The target was a GNAT family N-acetyltransferase from Gammaproteobacteria.

Target sequence: MSDVYVQANTGHSIELANDSQLSVVSDILGDAFTHDPVFAWFAGNPDIYAAFFRAEAEALYKDYGEIYISGEHSAAAMWLPPGVSSKVPLHWRSLLVFWKIFYNAVIQGCRRGLLIDRLCAEHHMREPHYYLHAIGVKLDYQGSGIGSALLKQGLLDCDAQHMPAYLESSNEKNNPLYERHGFEVQSAIRVPDGGPTLWAMKRAPRL

Starting nanobody, numbered sequentially along the chain: EVQLVESGGGLVQAGGSLRLSCVASGIESLEGIHAWYRQPPGNERDWVATIRKSPTFFADSVKGRFTVSRDNAKNTLYLQMNSLEPEDTATYYCWDSKSRIWGQGTLVTVSS

All structures and changes in binding described here were computed, not measured.

## Ser54 to Gly

Mutating Ser54 to Gly in the nanobody's CDR2 was predicted to boost binding, and this variant became the parent. The serine's backbone had hydrogen-bonded to the target's Tyr64, whereas glycine made no stable contact. Nearby, the binder's Arg52 exchanged a hydrogen bond to the backbone of target Lys62 for one to that of Tyr64 and gained a salt bridge with Glu66. Glycine's flexibility may have let the loop settle more comfortably.

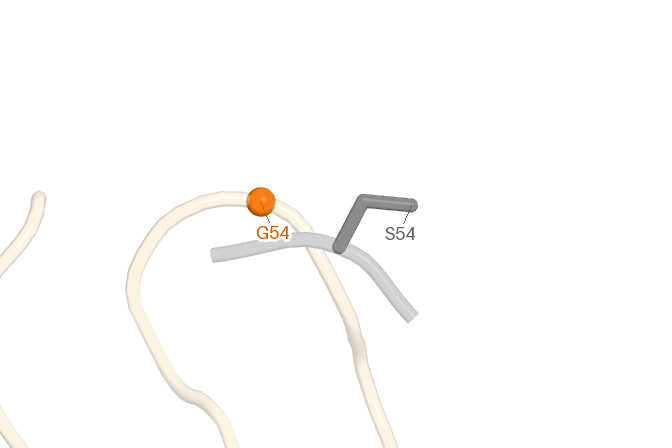
Ser54 to Gly, with the old side chain gray and the new orange; target residues, blue in the close-ups, are too distant to appear here. Throughout, dashed lines are the polar contacts of just the one model drawn; a bond that most other predictions lack is treated as absent in the text.

## Ser29 to Leu and Leu30 to Lys

A variant combining Ser29 to Leu and Leu30 to Lys in CDR1 came out far behind in the prediction. Neither original residue had a lasting contact with the target, yet the variant could not be placed reliably. Lost contacts therefore offered no explanation, although the pair may have disturbed the loop's shape.

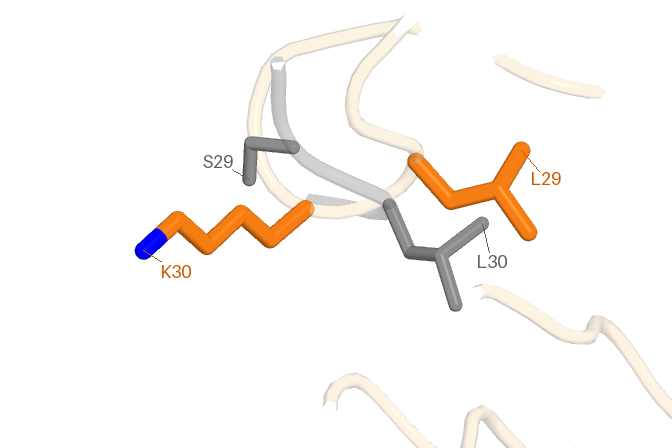
Ser29 to Leu and Leu30 to Lys, overlaid on the parent's pose, with no target residue near enough to draw.

## Arg52 to Leu and Ser97 to Ala

With Arg52 to Leu in CDR2 and Ser97 to Ala in CDR3, the modelled interface deteriorated sharply. Leucine still lay against the target's Tyr64 but gave up arginine's backbone hydrogen bond and its salt bridge to Glu66. Residue 97 only grazed the target in either form, so position 52 seemed the likelier cause, though neither mutation was tested alone.

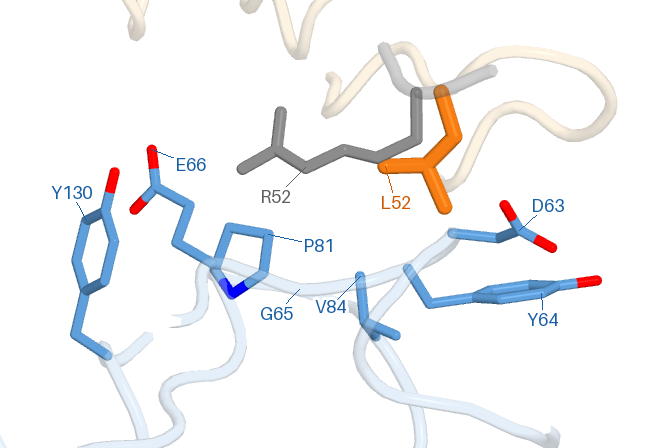
Arg52 to Leu, with target residues including Tyr64, Glu66 and Pro81.

## Pro55 to Val and Arg100 to Lys

Pro55 to Val in CDR2, paired with Arg100 to Lys in CDR3, was predicted to diminish binding. Valine rested on the target's Tyr64 as proline had. Lysine kept the salt bridge to target Asp157 and added a hydrogen bond to Tyr68, but left Gln153. The binder's Arg52 also lost its bridge to Glu66, and the cost could not be assigned to either mutation.

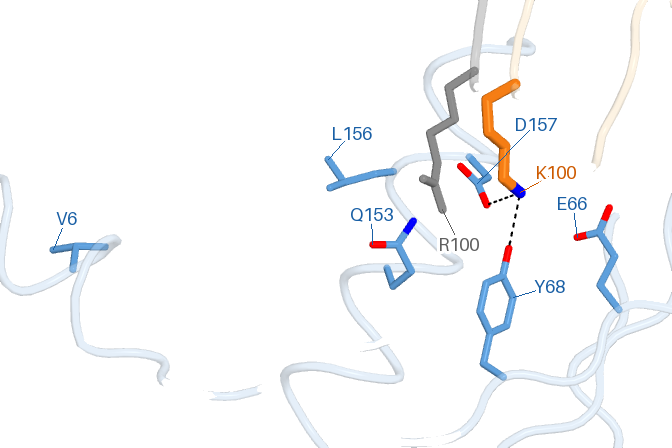
Arg100 to Lys, near the target's Tyr68, Gln153 and Asp157.

## Ile33 to Leu and Phe57 to Val

The variant carrying Ile33 to Leu in CDR1 and Phe57 to Val in CDR2 was superior by the score and replaced the parent. Leucine reached the target's Pro81 as well as Glu66. Valine kept only Gly83 of the target residues that phenylalanine had covered, releasing Tyr64 and Val84. The binder's Lys53 gained a main-chain hydrogen bond with target Asp63, while Arg52 returned to the backbone of Lys62 and lost its salt bridge. Together, the mutations may have seated CDR2 better.

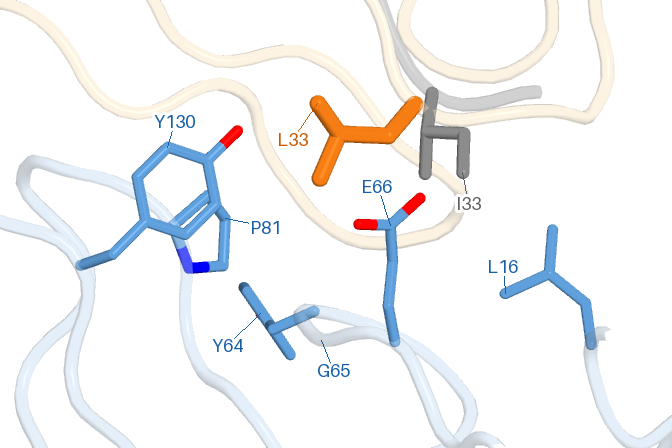
Ile33 to Leu, beside the target's Glu66 and Pro81.

## Thr50 to Val and Arg100 to Leu

Changing Thr50 to Val in CDR2 and Arg100 to Leu left the design far inferior by the score, and no dependable binding pose emerged. In the parent, Thr50 had hydrogen-bonded to the backbone of target Pro82, and Arg100 had bonded to Gln153 and paired with Asp157. Both replacements were nonpolar, so either could have removed an anchor.

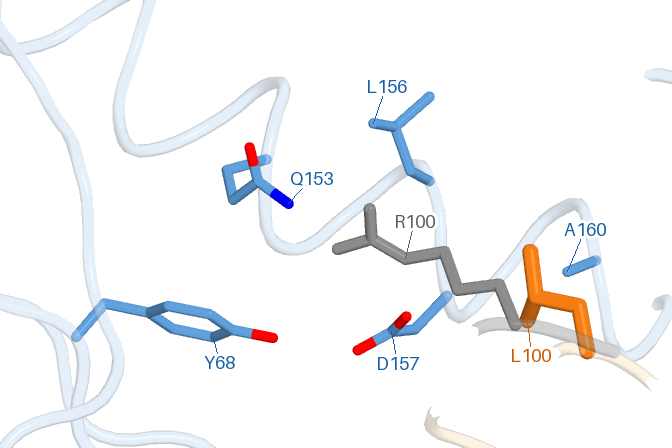
Arg100 to Leu, with the target's Gln153, Leu156 and Asp157.

## Arg100 to Tyr

On its own, Arg100 to Tyr was predicted to bind much more weakly. Tyrosine preserved a hydrogen bond to the target's Gln153 and the packing on Leu156 and Asp157, but lost the salt bridge and the bond to the Gln153 backbone. Covering this helix was apparently not enough without a positive charge facing the aspartate.

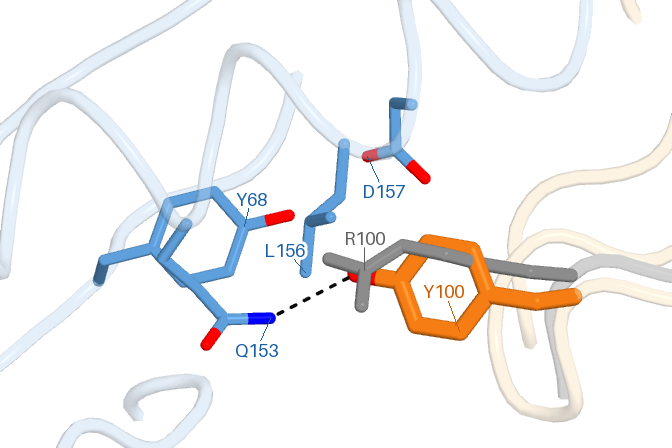
Arg100 to Tyr, against the target's Gln153, Leu156 and Asp157.

## Gly54 to Glu

Gly54 to Glu came out behind the parent in the prediction. Glycine had only brushed the target's Asp63 and Tyr64, while glutamate restored the backbone hydrogen bond to Tyr64 that serine once made. That bond brought no net benefit, perhaps because a side chain restricted the turn, and an acid near Asp63 may have added repulsion.

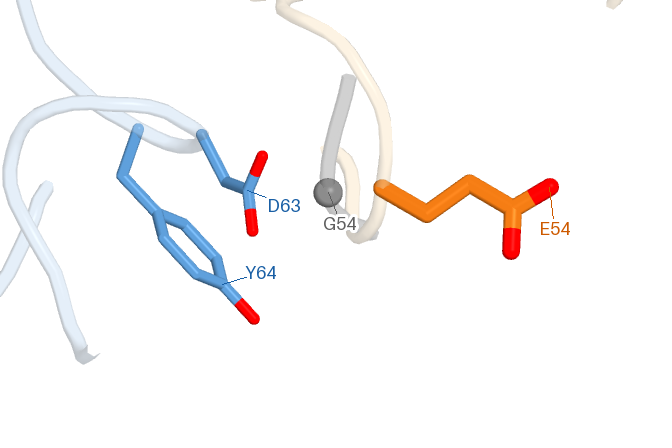
Gly54 to Glu, next to the target's Asp63 and Tyr64.

## Arg52 to Lys

The modelled interface improved with Arg52 to Lys, and the mutation was carried forward in a new parent. Lysine retained the hydrogen bonds to the backbone of target Lys62 and Gly65 and packed against Tyr64 as well as Asp63. Its compact charged tip may have fitted among the backbone carbonyls better than arginine's broad one. In CDR3, Lys98 gained contact with target Leu16, and Arg100 a hydrogen bond to Tyr68.

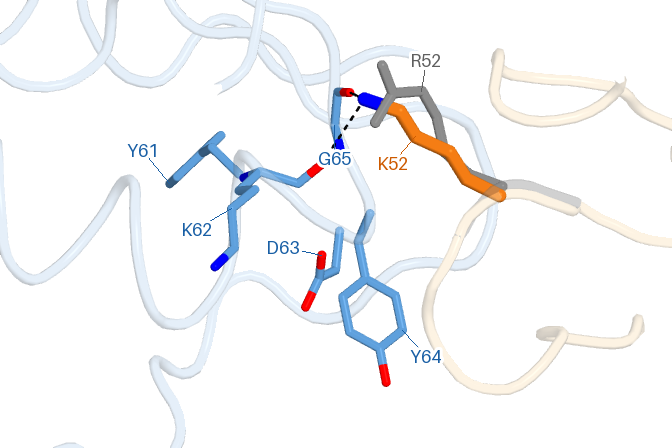
Arg52 to Lys, along target residues Tyr61 to Gly65.

## Arg100 to Asn

Replacing Arg100 with Asn was predicted to diminish binding severely, and the complex could no longer be modelled with confidence. Arginine had linked the target's Tyr68, Gln153, Leu156 and Asp157. Asparagine, although polar, probably lacked both the reach and the charge to serve this group.

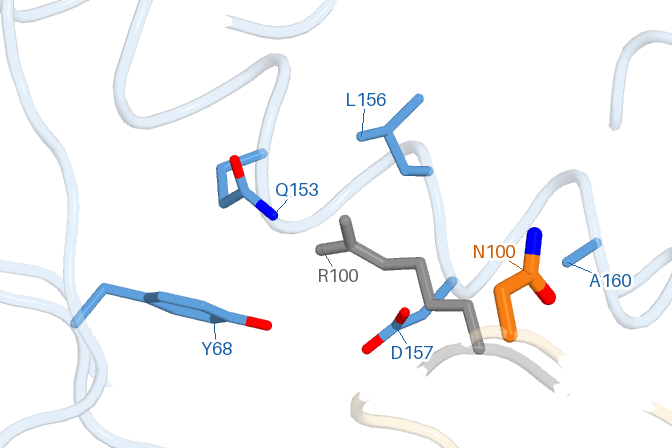
Arg100 to Asn, with the target's Tyr68, Gln153, Leu156 and Asp157.

## Pro55 to Ser

The Pro55 to Ser variant was markedly inferior by the score. Serine stayed against the target's Tyr64 and even hydrogen-bonded to it. However, the binder's Lys53 and Gly54 both lost their main-chain bonds to target Asp63, which a new salt bridge from Lys53 did not offset. Proline's ring probably held the turn in the shape those bonds required.

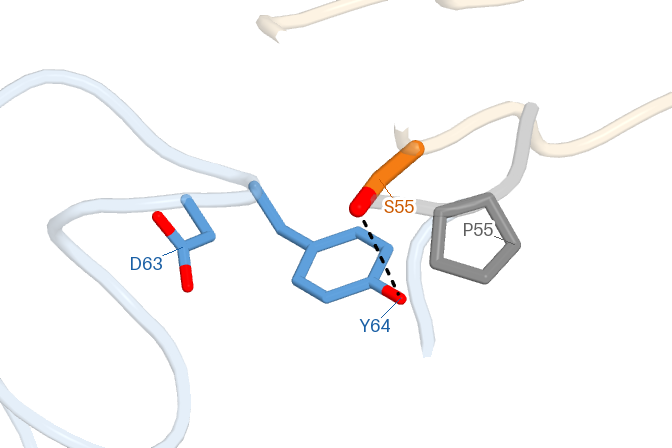
Pro55 to Ser, beside the target's Asp63 and Tyr64.

## Lys52 to Tyr

For Lys52 to Tyr, weaker binding was predicted. The ring packed on the target's Asp63 and Tyr64 as lysine had, but made neither hydrogen bond to the backbone of Lys62 and Gly65. This suggested that the site rewarded a flexible, charged donor more than additional surface.

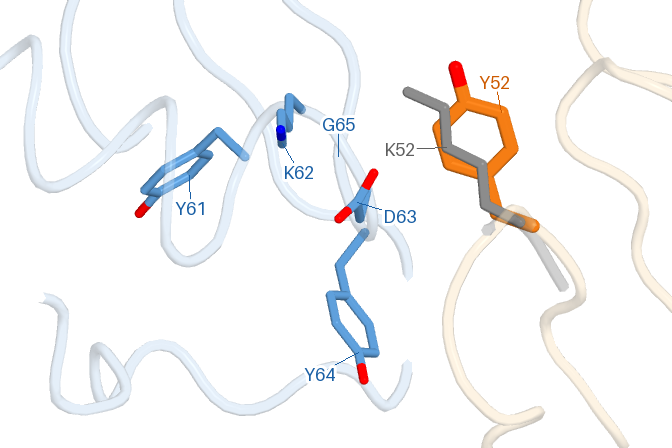
Lys52 to Tyr, along target residues Tyr61 to Gly65.

## Val57 to Trp

Val57 to Trp caused a steep deterioration of the modelled interface. Tryptophan extended beyond the target's Gly83 to Tyr64 and Val84, recovering the contacts of the original phenylalanine. Meanwhile the binder's Lys53 and Gly54 lost their main-chain bonds to target Asp63, and Arg100 lost a bond to Gln153. A large ring here may have pushed CDR2 out of position.

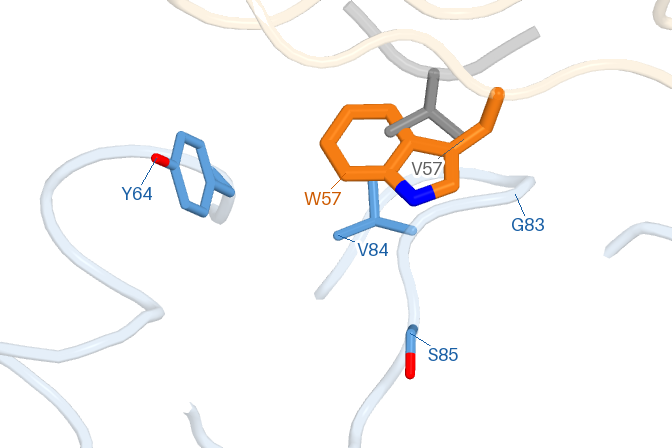
Val57 to Trp, with the target's Tyr64, Gly83 and Val84.

## Lys52 to Tyr and Val57 to Ala

Combining Lys52 to Tyr with Val57 to Ala put the variant far behind in the prediction. Tyrosine again forfeited the backbone hydrogen bonds to target Lys62 and Gly65, while alanine, like valine, touched Gly83. The loss exceeded that of tyrosine alone, hinting that alanine was too small in this setting, although its contacts did not show why.

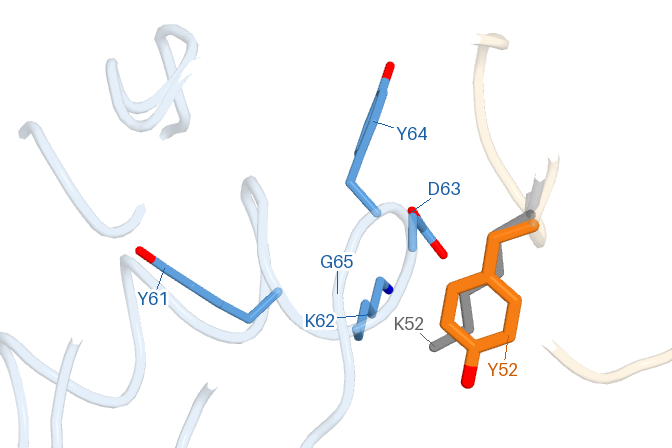
Lys52 to Tyr in the double variant, beside target residues Tyr61 to Gly65.

## Trp95 to Val

Mutating Trp95 to Val in CDR3 gave a variant predicted to bind far more weakly. Tryptophan had covered the target's Ala160 and Gln161 and hydrogen-bonded to the latter; valine merely touched Gln161. The binder's Ser97 also lost its bond to target Glu66, and CDR2 its main-chain bonds to Asp63, suggesting that the indole helped position the whole nanobody.

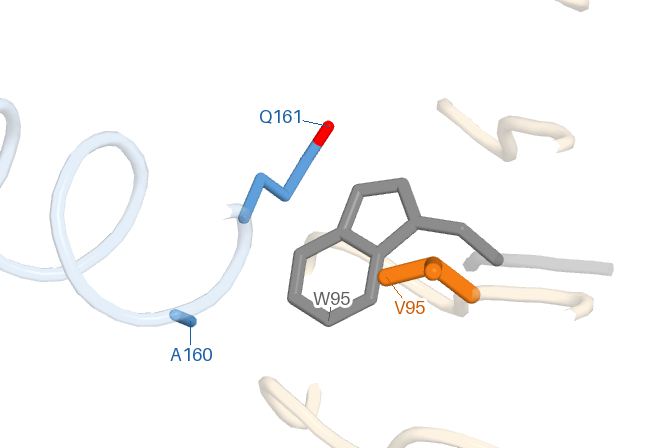
Trp95 to Val, facing the target's Ala160 and Gln161.

## Pro55 to Ala and Lys98 to Leu

Together, Pro55 to Ala and Lys98 to Leu proved greatly inferior by the score. Alanine still met the target's Tyr64, but leucine scarcely reached target Leu16, on which lysine had rested. The main-chain bonds from CDR2 to Asp63 disappeared, as they had with serine at 55. This again implicated the missing proline, without excluding a cost at 98.

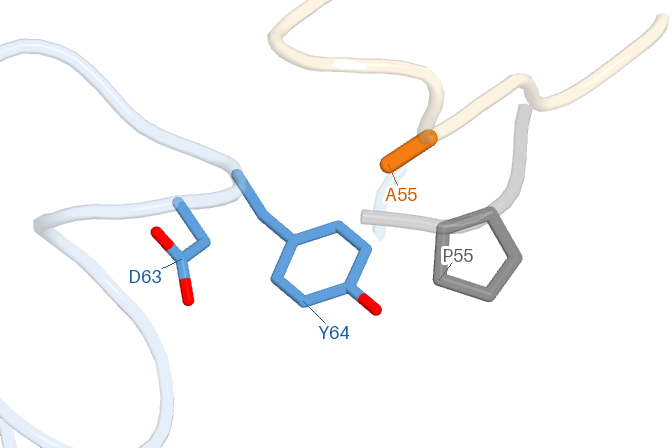
Pro55 to Ala, beside the target's Asp63 and Tyr64.

## Leu33 to Tyr

Leu33 to Tyr was predicted to diminish binding greatly. Tyrosine kept leucine's contacts with target Glu66 and Pro81 and added hydrogen bonds to Tyr130 and Gln161. However, the binder's framework Trp47 came away from target Pro82 and Pro128, and Thr50 from Pro81. The longer side chain seemed to win its bonds by displacing neighbouring packing.

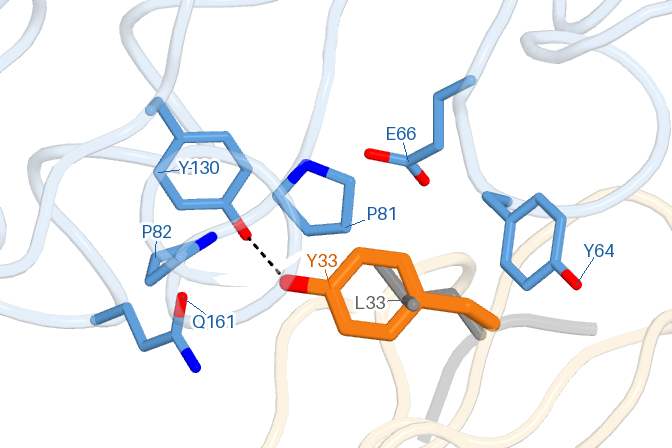
Leu33 to Tyr, among the target's Glu66, Pro81, Tyr130 and Gln161.

## Leu33 to Tyr and Gly54 to Phe

When Leu33 to Tyr was joined by Gly54 to Phe, the variant fell well behind the parent in the prediction. Tyrosine made the same added bonds as before. Phenylalanine traded glycine's main-chain bond with target Asp63 for one to Tyr64, as seen with serine and glutamate, and the binder's Lys53 also lost its bond to Asp63. Since tyrosine alone had been very costly, phenylalanine's share remained uncertain.

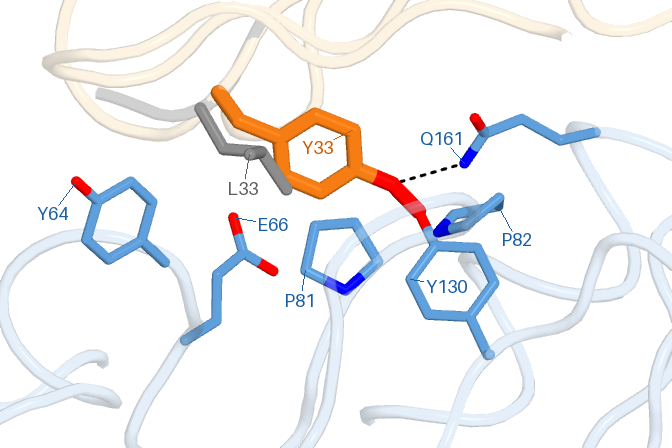
Leu33 to Tyr in the double variant, with the target's Glu66, Pro81, Tyr130 and Gln161.

## What the predictions favored

The best design carried Ile33 to Leu, Arg52 to Lys, Ser54 to Gly and Phe57 to Val. Its interface was modelled with confidence, and it was predicted to bind much more tightly than the starting nanobody.

Final sequence: EVQLVESGGGLVQAGGSLRLSCVASGIESLEGLHAWYRQPPGNERDWVATIKKGPTVFADSVKGRFTVSRDNAKNTLYLQMNSLEPEDTATYYCWDSKSRIWGQGTLVTVSS

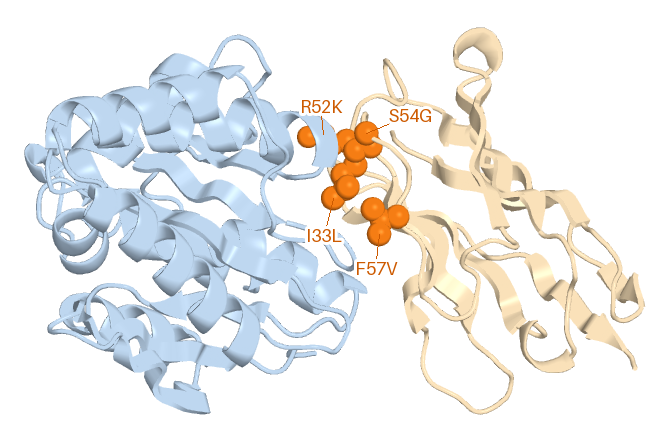
The final complex, with the target pale blue, the binder pale orange and the mutated side chains as orange spheres.

Against the target's Lys62 to Gly65, the predictions favored a CDR2 that bonded to the backbone, with lysine at 52 as a donor and glycine at 54 and proline at 55 apparently shaping the turn. Medium aliphatic side chains suited binder positions 33 and 57, facing target Pro81 and Gly83. In CDR3, they favored the long, positive Arg100 opposite target Gln153 and Asp157, and the large Trp95 over Ala160 and Gln161. The binder's framework Tyr37, Trp47 and Trp102 also contributed contacts but were never varied.

The changes to avoid were uncharged residues at 52 or 100, a small residue at 95, replacement of Gly54 or Pro55, and aromatic rings at 33 or 57. Extra contacts at one position repeatedly failed to compensate in the predictions when the surrounding backbone bonds or packing were lost.